The starting design is a 117-residue nanobody modelled against B9 domain-containing protein 1 from Apocrita. It sits on a patch of strands and neighboring loops, with CDR2 supplying much of the contact.

Target sequence: MSSGEFYVCVTGSIEYGLFYEIDNAYCKYRYHFGDDWSIVAGIEEGITQMCKCSNDARRLAVWNFPVDVTFKSMNPYGWPQIVLSIYGLDVFGHDIVKGYGVCRLPLTSGRHEKEISVYVPESSSKLQQFAAWLTGRRPELIEPSILASGSGRELTRMRAQGSITMTFNIVLKDFYKLGYDNGERDKYTMTH

Starting nanobody: QVQLQESGGGLVQAGGSLRLSCAASGSSFRFNIMGWYRQAPGKQRELVAVIGRVIAMYADSVKGRFTISRDNAKNTVYLQMDSLRPEDTAVYYCNAERLSGGLRDYWGQGTQVTVSS

Here is the predicted structure of the unmutated complex.
Amino acid sequence: MSSGEFYVCVTGSIEYGLFYEIDNAYCKYRYHFGDDWSIVAGIEEGITQMCKCSNDARRLAVWNFPVDVTFKSMNPYGWPQIVLSIYGLDVFGHDIVKGYGVCRLPLTSGRHEKEISVYVPESSSKLQQFAAWLTGRRPELIEPSILASGSGRELTRMRAQGSITMTFNIVLKDFYKLGYDNGERDKYTMTH
Amino acid sequence: QVQLQESGGGLVQAGGSLRLSCAASGSSFRFNIMGWYRQAPGKQRELVAVIGRVIAMYADSVKGRFTISRDNAKNTVYLQMDSLRPEDTAVYYCNAERLSGGLRDYWGQGTQVTVSS
């Protein structure tokens, strides 16, 4: 068993956000990934432009912001996640965080379209703890469903803020020759 | 060629209900966002409701009275309008948006909704 590094090549876009209560928004993103992962090309984090939702009732923010990153690893545990932070303005015009979303990068090669739910804790003290947790945690410790429901013990009310839609184009290099199984089946011959 | 066809409009008394439907034809793809807009005489077209894959959103003037839903298998969006008011009188337009190198809009021809007092 030689080995064996495999690569995950990611291109894509933060296309748009659809929000309940956010009129002007920009998105910060960064990747969380396990200790055995590294970035070998591209950009680990970024910030979109501020998008004015042209009609408050519409609440649509269109960014079309490109992302591009390549990971390598010898270990599929800790698969990269993208962590999105949504910022808007308070009544005084200061930037404040309005919500968070987390999405595991797709596990299979090809084009993927993901609608990522955005949530925020209803308590400001819980917001600070949650923000610190997201920025300080490794991806293998983040369950995407935590943002939707919180932990059972936590019982923290998470308020839905909307969603962000991203596109990804994933290329896996040397992944399958290392014997890993990501559950990919006949994707080019699917009959459904 | 994508075409959107609205149906379900008509005349109804205040307090009544209508259900609008909009079927998309001429495409095999699903839309990212579908929605309803309306335009009353002498006014600008305004958003009524939109629905993504997960999230539905409403204009403040219709919250609690209108419900948007979609059937992706039929490429159809619905607007259930309850507790109708004369102010809801307008031509209602179906909108659908698809992500294809950016969002691309498609519009229906509109259906008249008239609410008598």

Numbering runs sequentially along each chain rather than following an antibody scheme. In CDR2, the backbones of Arg53 and Val54 hydrogen-bond to target Glu115, while Ile55 and Met57 lie against the area around target Tyr20. In CDR1, Asn32 hydrogen-bonds to target Glu113, and Ile33 rests on target Tyr16 and Leu60. CDR3 adds a salt bridge from Glu97 to target Arg58.

All structures here are predictions, and each effect is calculated from the modelled interface, not measured. Every design is made from, and compared with, the best so far, which I call the incumbent.

## Design 1: I55V, Y58Q, L103W

The binder's Ile55 touches target Tyr20, Gly162 and Ser163, its Leu103 touches target Tyr16, and its Tyr58 has no steady partner. Mutating all three is computed to be unfavorable. No reliable pose emerges, so the loss cannot be traced to a particular contact.

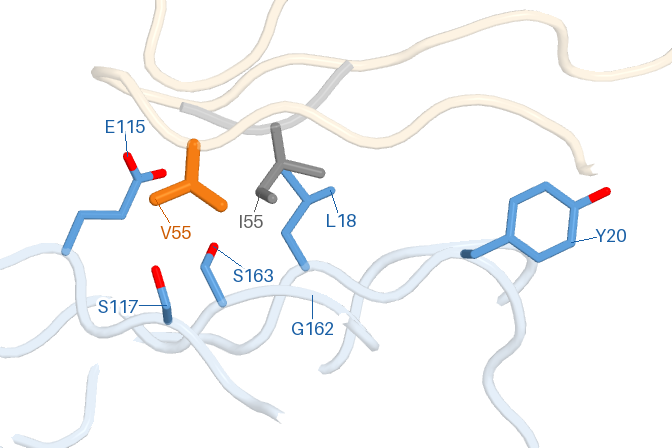
I55V near target Tyr20, Gly162 and Ser163, with the old side chain gray, the new one orange and target residues blue. Each close-up shows one of several predicted models, with close polar atoms joined by dashes; some don't hold up in repeat predictions, and the text doesn't count them.

## Design 2: N32F, I55Y, M57L

These mutations replace Asn32, the partner of target Glu113, along with Ile55 and Met57, which covers target Leu18, Phe19, Tyr20 and Arg59. The expected result is a weaker binder. Its placement is uncertain, though two new aromatic rings could plausibly crowd the interface.

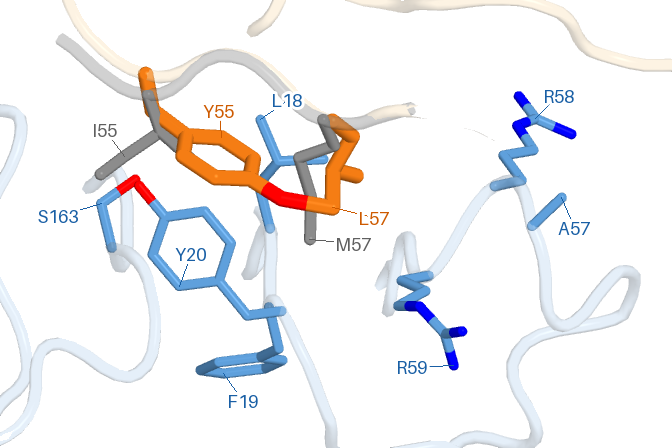
I55Y and M57L, laid onto the earlier design's pose, near target Leu18, Phe19 and Tyr20.

## Design 3: I55N, M57F

Both CDR2 side chains that meet target Tyr20 change together. The pair is computed to be unfavorable, and the model cannot settle on a pose. A polar amide may be a poor substitute for isoleucine, or a rigid ring for flexible methionine.

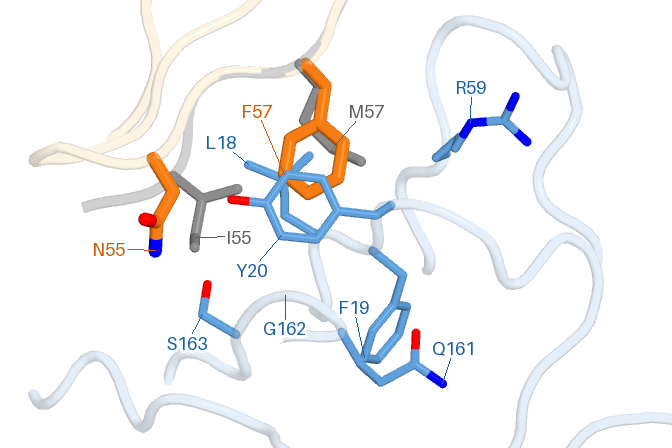
M57F and I55N, laid onto the earlier design's pose, near target Phe19, Tyr20 and Gly162.

## Design 4: I55W, A59G, L99M

Ile55 changes along with Leu99, which touches target Glu15, and Ala59, which has no consistent contact. This design is expected to bind more weakly than the start. Tryptophan's bulk is one suspect, but without a trustworthy pose the three mutations cannot be separated.

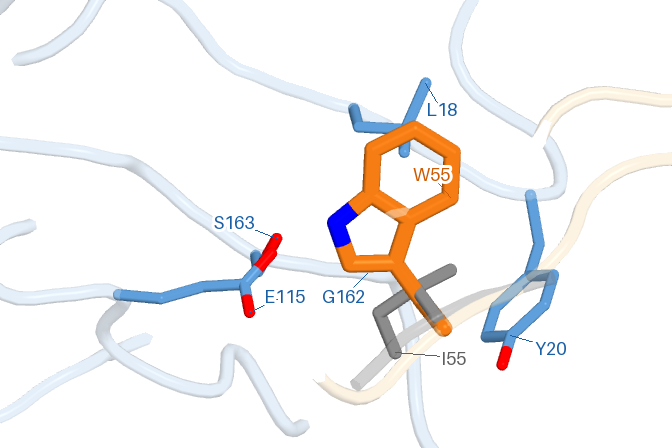
I55W, laid onto the earlier design's pose, near target Tyr20, Gly162 and Ser163.

## Design 5: V54T

Val54 hydrogen-bonds to target Glu115 through its backbone alone. Threonine here is computed to be favorable, and this design becomes the incumbent.

Thr54 keeps the backbone bond and adds a side-chain hydrogen bond to the same glutamate. It has nearly valine's shape, with a hydroxyl replacing a methyl, which probably suits an acidic neighbor better.

The surroundings shift too. Arg30 forms a salt bridge with target Glu113, Asn32 leaves that residue for target Tyr16, and Ile33 reaches target Leu18. Ile55 gives up target Tyr20 and Gly162.

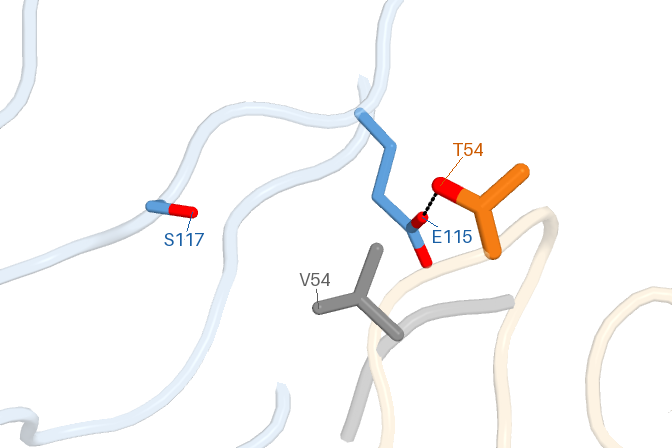
V54T beside target Glu115 and Ser117.

## Design 6: I55V

In the incumbent, Ile55 makes a backbone hydrogen bond to target Glu115 and nestles against Glu115, Ser117 and Ser163. With valine, the design is expected to be a much weaker binder. Losing one carbon is enough to leave the pose unresolved, suggesting that the interface depends heavily on this side chain.

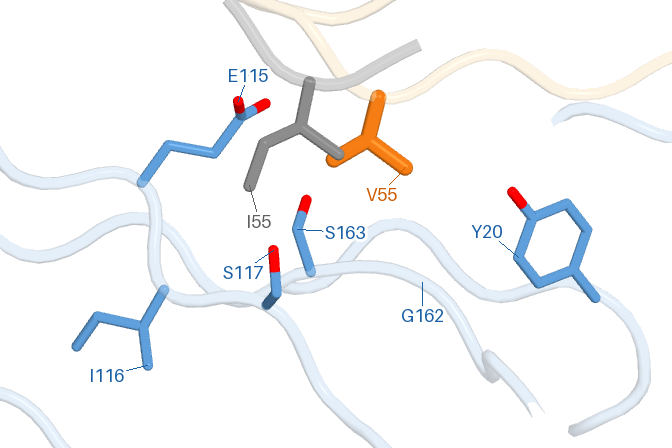
I55V near target Glu115, Ser117 and Ser163.

## Design 7: I33T, I55R, A56L

Ile33 contacts target Tyr16, Leu18 and Leu60, Ile55 sits by target Glu115, and Ala56 grazes target Tyr20. The combination is computed to be strongly unfavorable and yields no dependable pose. Making two well-packed isoleucines polar may cost too much hydrophobic contact, although neither mutation is isolated.

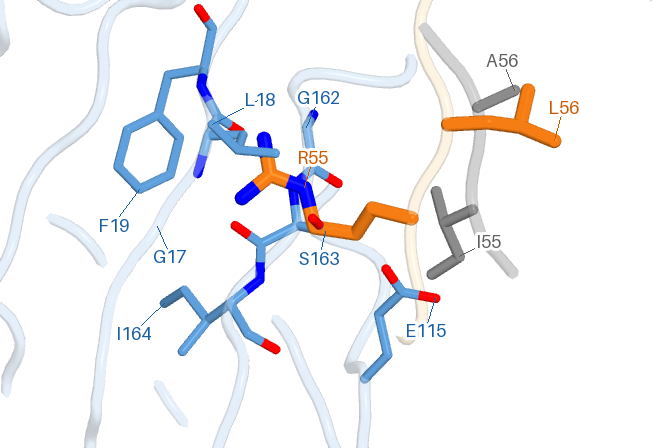
I55R and A56L, laid onto the earlier design's pose, near target Leu18, Phe19 and Glu115.

## Design 8: I55L

This mutation keeps the size of Ile55 but changes the branching it presents to target Glu115, Ser117 and Ser163. A weaker binder is expected.

Leu55 retains the backbone bond but lies against target Gly162 and Ser163, away from Ser117. The binder gains contacts with target Asp56 and Arg58, yet loses Tyr58's backbone bond to target Tyr20 and Asp105's salt bridge to target Arg58. Shape seems to matter as well as hydrophobicity.

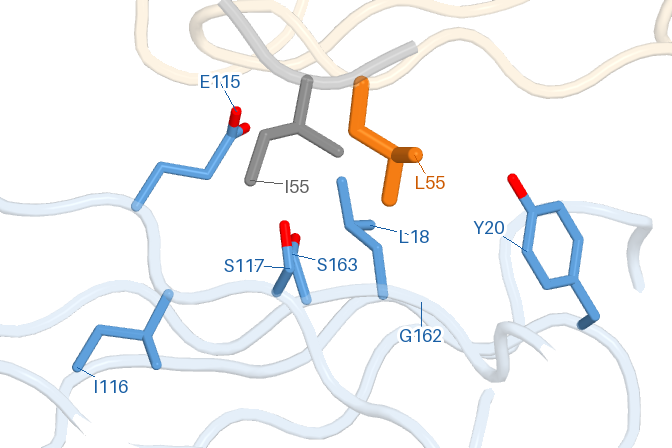
I55L among target Glu115, Ser117, Gly162 and Ser163.

## Design 9: E97I, D105E

Glu97 and Asp105 in CDR3 both form salt bridges with target Arg58. Changing them together is computed to be favorable, and both mutations enter the incumbent.

Both bridges disappear. Ile97 only brushes target Leu60, and Glu105 sits near the like charge of target Asp56. Elsewhere, Leu47 and Ala59 meet target Tyr20 and Val50 meets target Leu18, while a few contacts go, including Tyr58's backbone bond.

The local contacts do not explain the gain. Exposed salt bridges often contribute little, so the broader repacking may outweigh them.

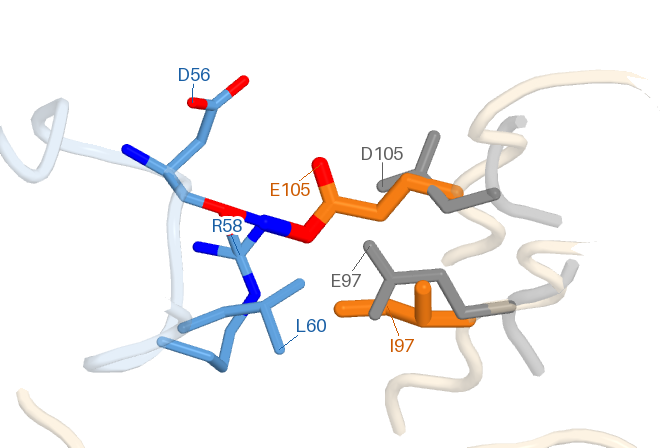
E97I and D105E near target Asp56, Arg58 and Leu60.

## Design 10: I55V

Valine is tried in the new background, where Ile55 still touches target Glu115, Ser117 and Ser163. It is computed to be unfavorable. This time the pose holds: Val55 keeps the backbone bond and its contacts with target Glu115 and Ser163, but misses Ser117. It is probably too short to fill the site.

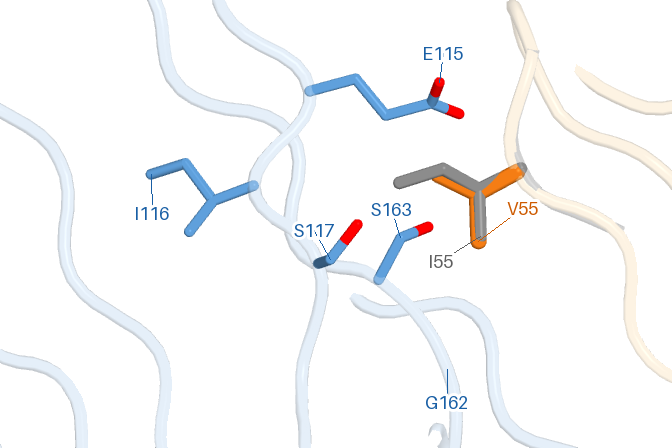
I55V beside target Glu115, Ser117 and Ser163.

## Design 11: R30L, G52D, T54V

Arg30 pairs with target Glu113, Gly52 lightly contacts target Leu18 and Glu115, and Thr54 hydrogen-bonds to Glu115. The mutated design is expected to bind far more weakly, and it cannot be placed with confidence. Removing two partners of the target's glutamates while adding an acid nearby is a plausible cause.

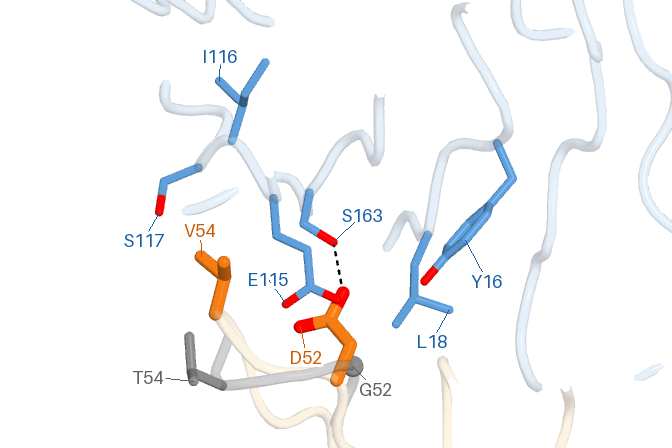
G52D and T54V near target Leu18, Glu115 and Ser117.

## Design 12: R53H, N95R

Arg53 hydrogen-bonds to the backbone of target Glu113, and both leans on and backbone-bonds to target Glu115. Asn95 has no stable contact. Together the mutations are computed to be highly unfavorable.

His53 keeps the Glu115 interactions but loses the Glu113 bond. Arg95 gains a salt bridge to target Asp56, while Leu47 and Ala59 come off target Tyr20. The new charge pair may come at the expense of packing, but either mutation could be responsible.

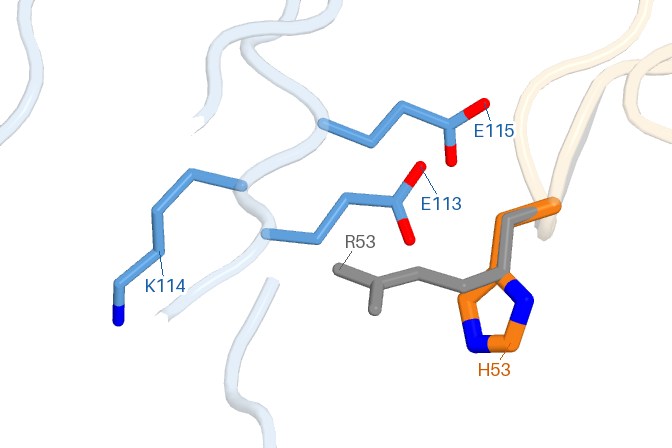
R53H beside target Glu113, Lys114 and Glu115.

## Design 13: I55L, A59M

Ile55 occupies its site by target Glu115, Ser117 and Ser163, and Ala59 rests against target Tyr20. The double mutant is expected to bind about as well as the incumbent, which stays.

Leu55 keeps target Glu115 and Ser117 but drops Ser163. Met59 and Leu47 lose target Tyr20, while Tyr58 regains its backbone bond there. Holding on to Ser117 may be why leucine is tolerated here, though the background and second mutation also differ from design 8.

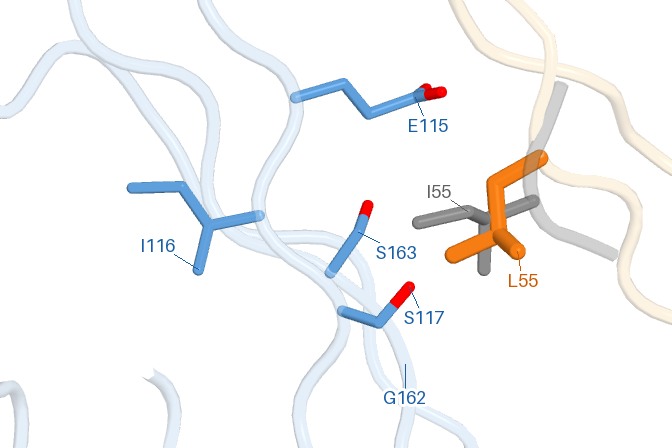
I55L near target Glu115, Ser117 and Ser163.

## Design 14: L99V

Leu99 now lies against target Tyr16. Shortening it to valine is computed to be about neutral and is not kept. Val99 reaches both target Tyr16 and Val62, and Asn32 also meets Tyr16. The patch appears to accept a beta-branched side chain, though extra contacts do not guarantee a gain.

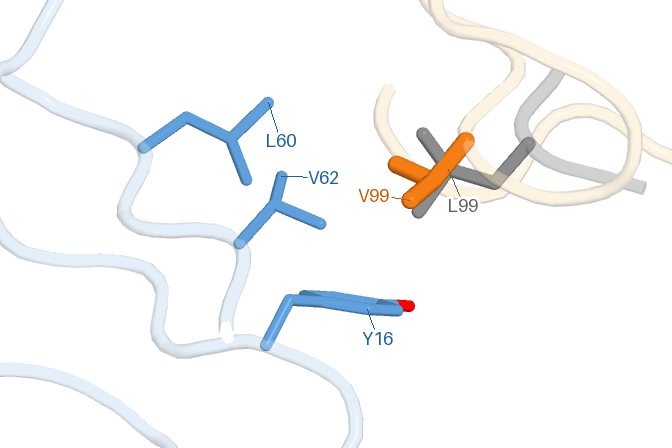
L99V near target Tyr16, Leu60 and Val62.

## Design 15: R53G, T54V, I55M

All three of these binder residues hydrogen-bond to target Glu115 through their backbones. Replacing them is expected to give a much weaker binder, with no credible pose. Glycine may loosen the segment just as it loses the Thr54 hydroxyl and the shape of Ile55.

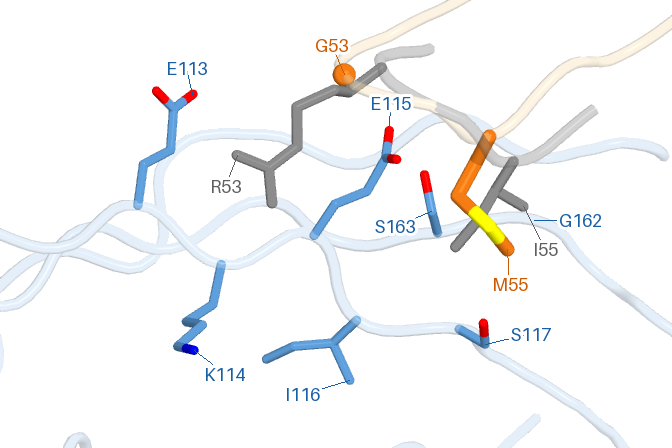
I55M and R53G near target Glu113, Glu115 and Ser117.

## Design 16: T54N

Thr54 binds target Glu115 through both backbone and side chain. Asparagine leaves the computed outcome essentially unchanged, so threonine stays. Asn54 keeps only the backbone bond, while Arg53 gains a salt bridge to target Glu113. That may compensate, or a small polar residue may be all this position needs.

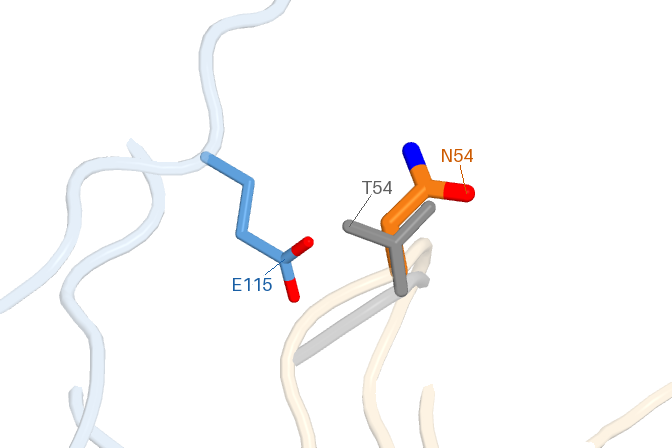
T54N beside target Glu115.

## Design 17: R53I, L99I, L103V

Arg53 engages target Glu113 and Glu115, Leu99 touches target Tyr16, and Leu103 skims target Leu60. This design is expected to be a stronger binder, and all three mutations are kept.

Ile53 lies along both glutamates and preserves the backbone bond to Glu115. Arginine's bond to target Glu113 is thus dispensable here, and probably does not explain design 12 by itself. Ile99 spans target Tyr16, Leu60 and Val62, with Val103 at the fringe. Ile97 settles onto target Leu60, Asn32 meets target Tyr16, and Tyr58 bonds to target Tyr20 as Ala59 leaves it.

Fuller coverage of the hydrophobic patch is a likely reason, but no single mutation can take the credit.

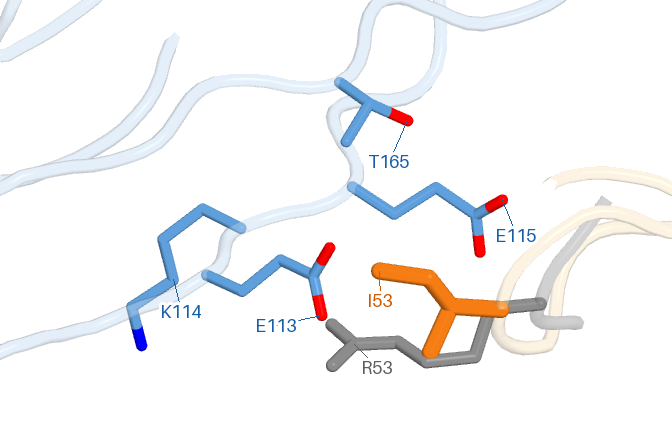
R53I near target Glu113, Glu115 and Thr165.

## What this target wants

Design 17 is the best overall, carrying R53I, V54T, E97I, L99I, L103V and D105E. Its modelled interface is confident, and it is expected to be a much stronger binder than the start.

Final nanobody: QVQLQESGGGLVQAGGSLRLSCAASGSSFRFNIMGWYRQAPGKQRELVAVIGITIAMYADSVKGRFTISRDNAKNTVYLQMDSLRPEDTAVYYCNAIRISGGVREYWGQGTQVTVSS

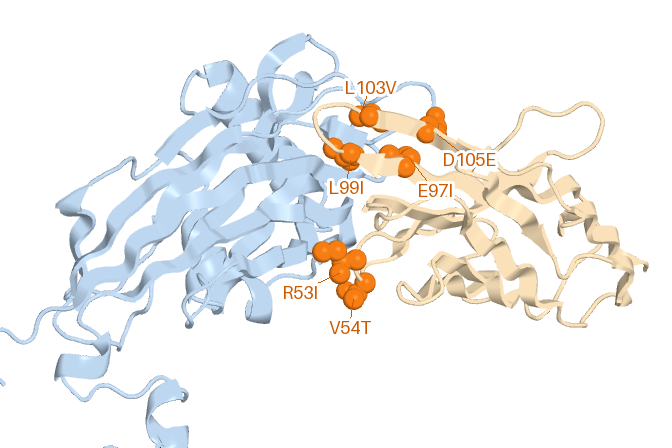
The final complex, with the target pale blue, the binder pale orange and side chains that differ from the start shown as orange spheres.

The predictions favor anchoring the backbone of binder positions 53 to 55 on target Glu115. Position 54 does well with a small polar side chain, threonine or asparagine. Position 55 prefers isoleucine, which reaches both target Ser117 and Ser163, and position 53 can be hydrophobic. Nearby, Arg30 pairs with target Glu113, Met57 covers target Leu18, Phe19 and Tyr20, and the Tyr58 backbone bonds to Tyr20, though none of these three is tested alone.

On the patch formed by target Tyr16, Leu18, Leu60 and Val62, the favored design places branched hydrophobic side chains: Ile33, Ile97 and Ile99.

The predictions argue against shortening Ile55. Bulky or polar residues there, an acid at binder position 52 and glycine at 53 also merit caution, although they appear only in combinations. Salt bridges to target Asp56 or Arg58 are not worth pursuing at the cost of packing, since the best design has neither.